# Fitting a minibinder to a helical face of GreA

The surface this binder covers on transcription elongation factor GreA from Chloroflexota is mostly helical, with a short stretch of loop. It carries many glutamates, interspersed with arginines and with polar and hydrophobic side chains.

Target sequence: MAEEKVLLTAEGLEKLKAELDELVKVRRPEVLERLQRAKELGRDTADNAEYEEAQNEQAFVESRVMELERMLKDASIVPVEKSRATYVRFGSKVTVHYENGDERKYTIVGSPESNPSEGKISNESPVGKALLGKHPGDVVEVQAPKGTIKLKIVSVSKK

Starting minibinder, 81 residues: MVTIEEIEELLKQGKFEEAYKATVEYAKEHNIDFERYKRKVERFLKRYPNYGTYGSDEDQRLKTLTEMALIMIRNKLRRQQ

Folding the sequences together gives this model.
Amino acid sequence: MAEEKVLLTAEGLEKLKAELDELVKVRRPEVLERLQRAKELGRDTADNAEYEEAQNEQAFVESRVMELERMLKDASIVPVEKSRATYVRFGSKVTVHYENGDERKYTIVGSPESNPSEGKISNESPVGKALLGKHPGDVVEVQAPKGTIKLKIVSVSKK
Amino acid sequence: MVTIEEIEELLKQGKFEEAYKATVEYAKEHNIDFERYKRKVERFLKRYPNYGTYGSDEDQRLKTLTEMALIMIRNKLRRQQ
Repeated sequence: MAEEKVLLTAEGLEKLKAELDELVKVRRPEVLERLQRAKELGRDTADNAEYEEAQNEQAFVESRVMELERMLKDASIVPVEKSRATYVRFGSKVTVHYENGDERKYTIVGSPESNPSEGKISNESPVGKALLGKHPGDVVEVQAPKGTIKLKIVSVSKK
Repeated sequence: MVTIEEIEELLKQGKFEEAYKATVEYAKEHNIDFERYKRKVERFLKRYPNYGTYGSDEDQRLKTLTEMALIMIRNKLRRQQ
């Protein structure tokens, strides 16, 4: 299988590490203890709701731990470039205007850092892909599930 | 009759809405309260919003809901052995 790299900012890396640390040091021990207790209770019945809950929580926590460990192992830290280039790159803050008059501010991030409510869009998303490499003043067309969207790049900043 | 293997194949093909709907149907056929499972997944995702996918669009949300529901379904089936 081809190895897939996970692009992260330094801030994104720190957030993922903190989440992993909390899961390993806090959530995992809590869930394991709960599972042990539920197993003891389950010996008396075949269908134990506490055992089911503990087992599901363990599976959720372990799945997330594995995902975070994979992301951190495959992470490529994209440094913030100090150049004064004005084109859109990973980590750029981009102000765009949509045809309907809306102004949106995006930060181009890796998928693990994506958060549309904070304006952080993935470099792999349709909008993110269309913006990469573009300059202020460019008009781009984005193929989205609802059809083609046109937007104009108003400004690009490094942060 | 929907099988878990069919749902997993739909997920591999990127057919996330179909996989989600198939999982709902599977739960109905096996008397599993899917809404209870969905609420548990949603509570977990409130704390870990980027789990399982690198984004939050509707397709990725359906993929995550389906994958986590399948985890709970598999756990239920193992306990019945």

All structures and binding outcomes here come from computation, not measurement. Each candidate is made from the incumbent, the best design so far, and compared with it. Substitutions carry forward only when a candidate becomes the incumbent.

## The binder's loop and its flanking helices

Problem: Could you tell me whether G52K, in the loop between binder helices 3 and 4, improves affinity?

Solution: No, predicted affinity drops, and the starting design remains the incumbent. Neither design can be placed reliably on GreA, so contacts cannot explain the drop. Glycine allows backbone shapes that other residues resist, and the loop may need one.

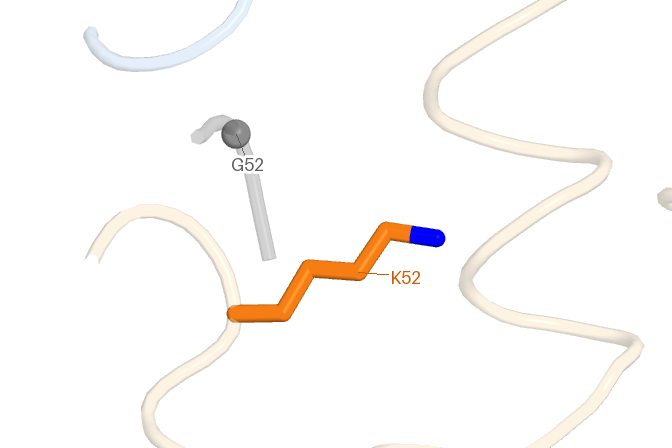
G52K with the old binder laid onto the new pose and no target residue near enough to draw; close-ups show old side chains in gray, new ones in orange and target residues in blue. Dashes in these pictures mark polar contacts in a single prediction; the text goes by what most predictions agree on, which may be fewer bonds.

Problem: Is complex formation favoured or disfavoured by F44L/Y54K, in helix 3 and the loop?

Solution: Neither; predicted binding is about the same, and the pair is set aside. Two aromatic rings give way to a smaller hydrophobe and a positive charge, but with both poses uncertain, their separate effects are unknown.

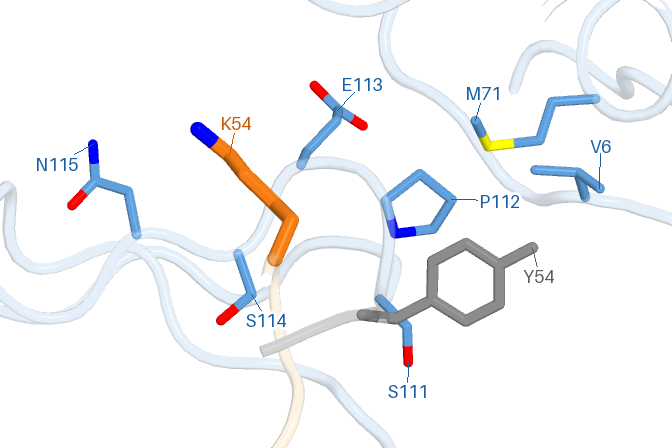
Y54K, with target residues including Val6, Met71, Pro112 and Glu113.

Problem: Is M72F, in helix 4, expected to enhance or reduce affinity?

Solution: It is expected to reduce it, so binder Met72 stays. No dependable contacts are available, though a rigid ring may fit less easily than flexible methionine.

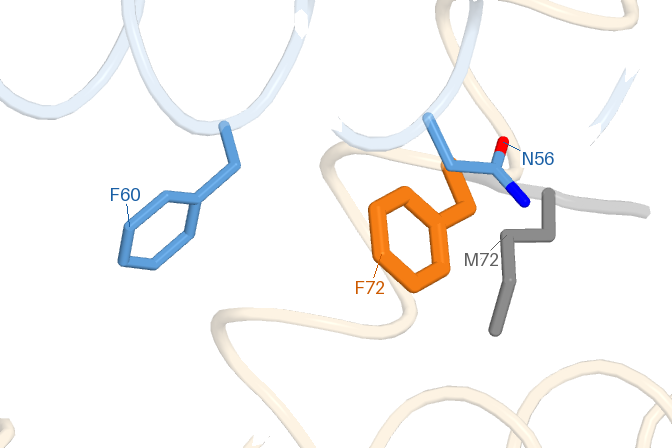
M72F, with target Asn56 and Phe60.

Problem: Is binding worse or better with the loop substitution G52L?

Solution: It is predicted to be worse, and glycine is kept. The pose is still unresolved, but a charged and a hydrophobic replacement both lose, suggesting that the trouble lies in giving up glycine's small size or flexibility.

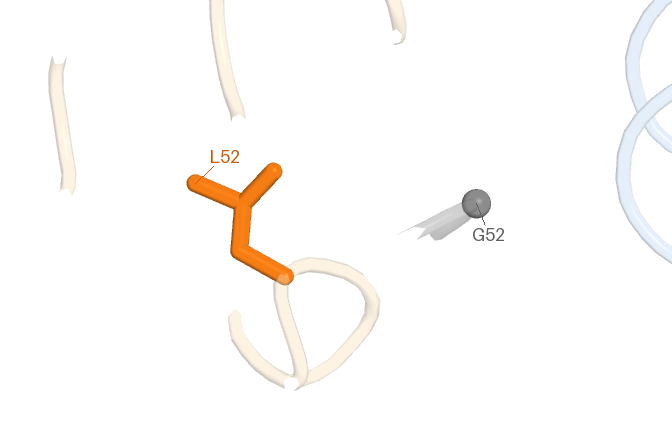
G52L, with the old binder laid onto the new pose and no target residue within drawing range.

Problem: What does Y54F/T66I, in the loop and helix 4, do to binding?

Solution: It impairs modelled binding and is dropped. Each substitution removes a hydroxyl group and makes its site more hydrophobic. Nothing here shows which is responsible, and neither design docks convincingly.

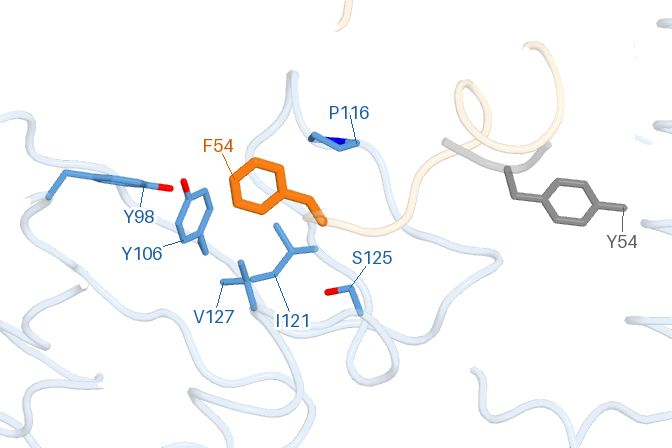
Y54F, with the old binder overlaid on the new pose and target residues including Tyr98, Tyr106 and Pro116.

Problem: How is R47A, in helix 3, expected to bind relative to the incumbent?

Solution: It is likely comparable, and binder Arg47 stays. Removing the long, positive side chain has no evident cost, although that says little about its role while the binder lacks a settled pose.

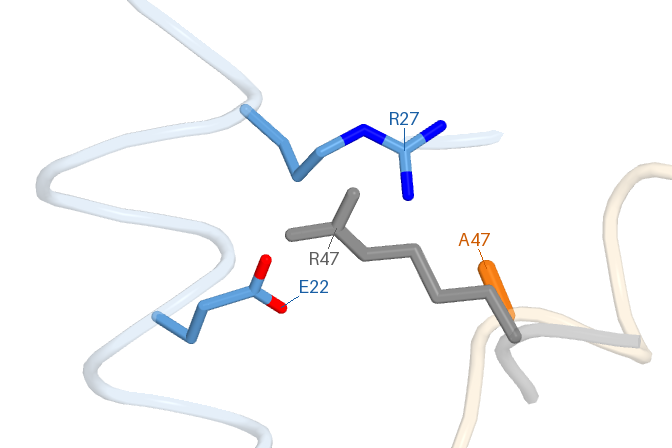
R47A, with target Glu22 and Arg27.

Problem: Could you say whether Y51E, in the loop, improves affinity?

Solution: No, computed affinity falls, and binder Tyr51 is retained. An added negative charge may suit this glutamate-rich surface poorly, but no trustworthy pose confirms a repulsion.

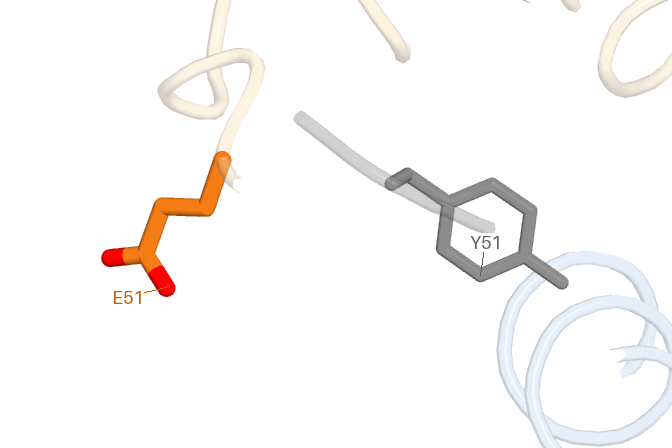
Y51E, with the old binder overlaid on the new pose and no target residue close enough to show.

Problem: Does Y48D/Y54E, both in the loop, favour or disfavour complex formation?

Solution: The prediction disfavours it, so the incumbent stands. Two tyrosines become acids, which could mean both lost packing and charge repulsion. The uncertain poses cannot distinguish these explanations, and neither substitution is tested alone.

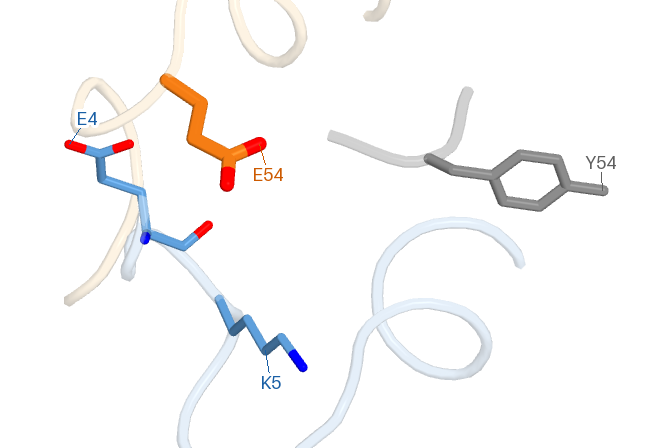
Y54E, with target Glu4 and Lys5 and the old binder laid onto the new pose.

Problem: Should the loop pair Y48R/N50T be expected to raise or lower affinity?

Solution: It is expected to lower it and is discarded. A ring becomes a positive side chain and an amide becomes a branched alcohol, with no reliable contacts to show which matters.

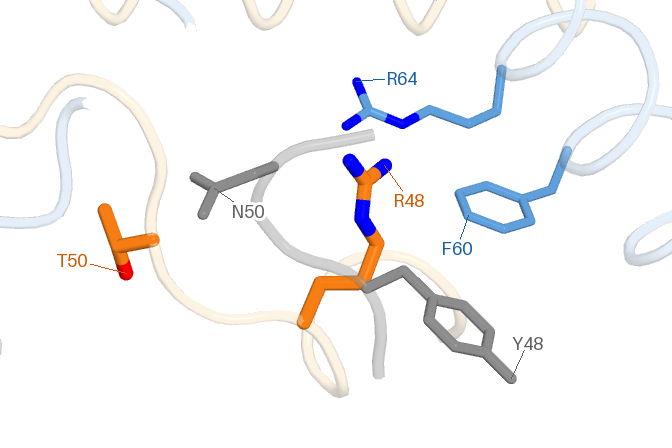
Y48R/N50T, with target Phe60 and Arg64 and the old binder laid onto the new pose.

Problem: Is binding worse or better with G52K/N75H, in the loop and helix 4?

Solution: Modelled binding is worse, and neither substitution is kept. The placement remains doubtful. Since G52K loses on its own, the result says little about histidine at binder position 75.

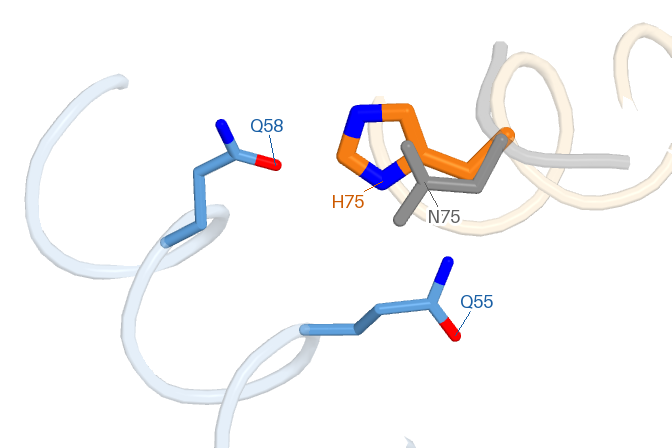
N75H, with target Gln55 and Gln58 and the old binder overlaid on the new pose.

Problem: What does the loop substitution Y51R do to binding?

Solution: It leaves predicted binding about unchanged and is not adopted. Arginine is tolerated where glutamate loses, which fits an aversion to negative charge here, though there is no firm pose to support that inference.

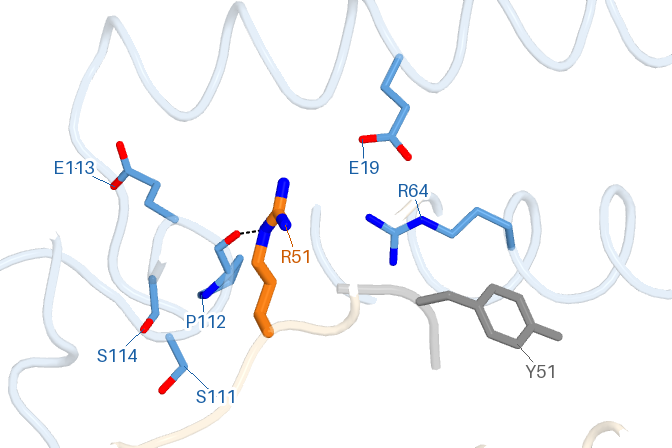
Y51R, with target residues including Glu19, Arg64 and Glu113.

## Along helix 3

Problem: What binding outcome is expected for K40Q, in helix 3, relative to the incumbent?

Solution: Binding is predicted to improve greatly, and this candidate becomes the incumbent. With Lys40 the binder has no reliable placement. With Gln40 it has a defined one, in which the glutamine rests against target Glu53 and hydrogen-bonds to that residue's backbone and to target Asn56.

Lysine might seem the natural partner for an acidic surface, but its side chain can only donate hydrogen bonds. Glutamine's shorter, neutral side chain both donates and accepts them, and probably matches the local geometry better.

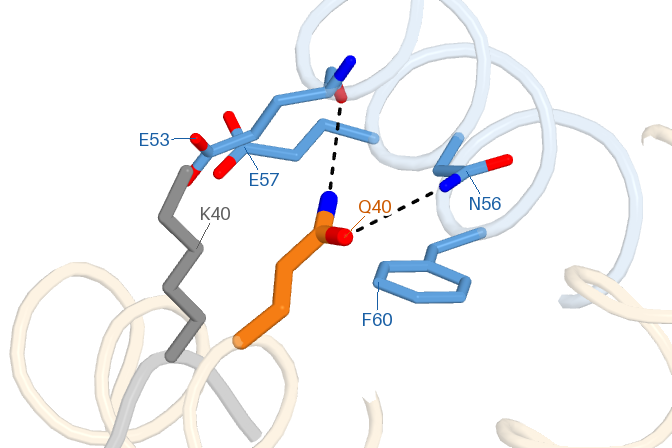
K40Q, with target Glu53, Asn56, Glu57 and Phe60.

Problem: Could you tell me whether V41I, next along helix 3, improves affinity?

Solution: No, predicted affinity is steady, and the K40Q design remains the incumbent. Binder Val41 only grazes target Phe60, and isoleucine, despite its extra carbon, does the same.

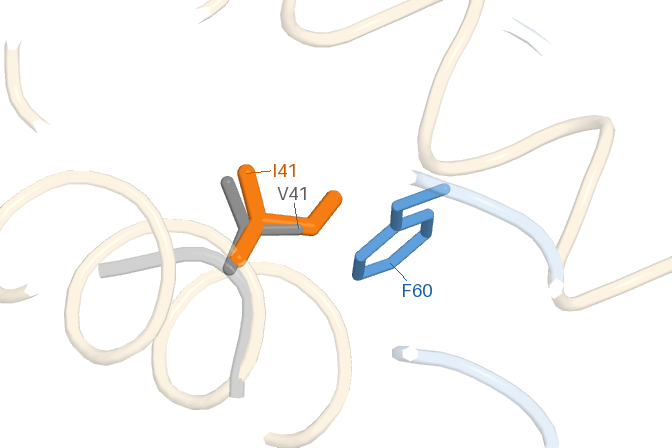
V41I, with target Phe60.

## The loop after helix 3

Problem: Is complex formation favoured or disfavoured by G52Y/T53S, both in the loop?

Solution: It is disfavoured in the model, and the pair is dropped. The backbone of binder Gly52 hydrogen-bonds to target Glu19, whereas Tyr52 lacks that bond and merely brushes target Glu67. Neither threonine nor serine at binder position 53 keeps a consistent contact. The loss fits the other glycine replacements, although T53S could contribute.

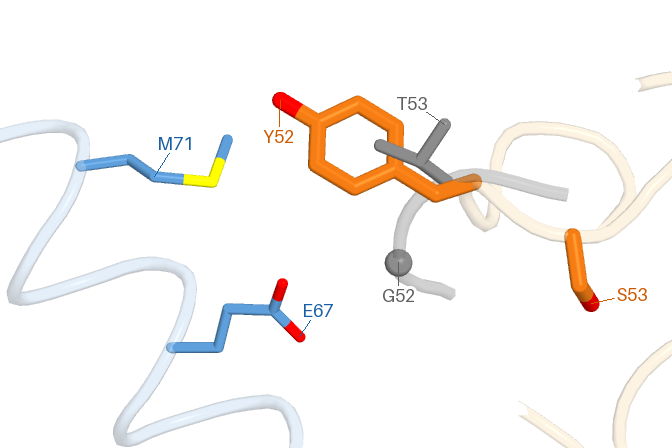
G52Y/T53S, with target Glu67 and Met71.

Problem: Is Y48N, at the start of the loop, expected to enhance or reduce affinity?

Solution: It is expected to reduce it sharply, so the incumbent holds. Binder Tyr48 lies against target Arg27. With Asn48 the binder takes a different pose, leaving that residue in glancing contact with target Glu53. The broad ring may help seat the binder in a way a small amide cannot.

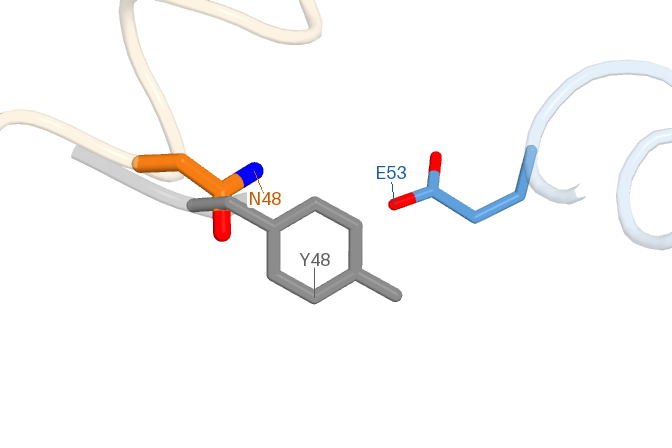
Y48N, with target Glu53 and the old binder laid onto the new pose.

## Around target Phe60

Problem: Is binding worse or better with V41I/M68L, in helices 3 and 4?

Solution: It is predicted to be better, and both substitutions join K40Q in the incumbent. Binder position 41 goes from grazing target Phe60 to packing against it, while Leu68 keeps the contact that Met68 makes with that ring. Binder Gln40 also gains a hydrogen bond to target Glu57.

Because V41I alone makes little difference, M68L appears necessary for the gain, but whether it would suffice is untested. Branched leucine may let the two helices settle more snugly around the ring.

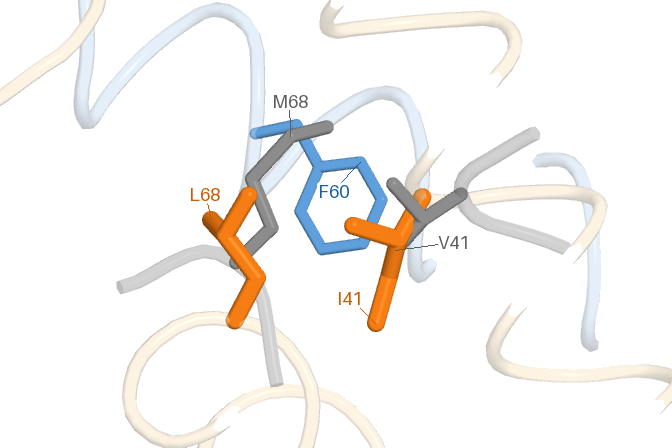
V41I/M68L, with target Phe60.

Problem: What does I41M/D57F, in helix 3 and the loop, do to binding?

Solution: It leaves computed binding about the same and is not carried forward. Binder Met41 only skims target Phe60, where Ile41 packs, and binder Phe57 loses the faint contact of Asp57 with target Pro126. Hydrogen bonds from binder Tyr37 to target Glu52 and from binder Gln40 to target Glu57 disappear. Meanwhile, binder Arg36 gains packing against target Ala49 and a salt bridge with target Glu53, which may offset the losses.

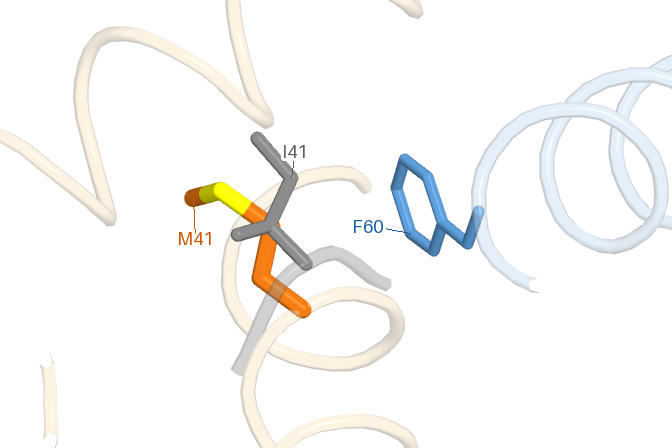
I41M, with target Phe60.

## The whole interface

The best design overall carries K40Q/V41I/M68L. It is predicted to bind far better than the start, through a confidently modelled interface.

Final sequence: MVTIEEIEELLKQGKFEEAYKATVEYAKEHNIDFERYKRQIERFLKRYPNYGTYGSDEDQRLKTLTELALIMIRNKLRRQQ

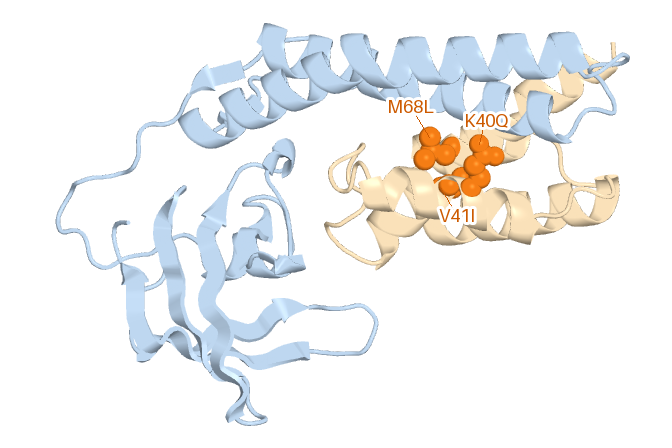
The final complex, with the target in pale blue, the binder in pale orange and the K40Q/V41I/M68L side chains as orange spheres.

The predictions favour a hydrophobic cluster around target Phe60, supplied by binder Ile41, Phe44, Leu68, Ile71 and Met72. Beside it they favour a neutral amide at binder position 40, which in the final model hydrogen-bonds to target Glu57 and the backbone of Glu53.

Polar contacts surround this cluster, though their individual worth is mostly untested. Binder Arg36 and Arg79 form salt bridges with target Glu52, and binder Arg43 and Arg47 with target Glu53 and Glu22 respectively, although Arg47 also sits near the like charge of target Arg27. Binder Tyr37 hydrogen-bonds to target Glu52, and binder Asn75 to target Asn56.

In the binder's loop, the predictions favour keeping Tyr48 and Gly52. Their partners shift between models: in the final one, Tyr48 lies against target Glu19 and Leu23 and hydrogen-bonds to Glu22, while the Gly52 backbone bonds to target Glu67. Binder Asn50 and Tyr51 add contacts across target Ser63, Arg64 and Pro112.

The binder changes the predictions argue against are lysine at position 40, a small polar residue like asparagine at 48 and a large side chain at 52. With less structural support, they also discourage glutamate at 51 and phenylalanine at 72.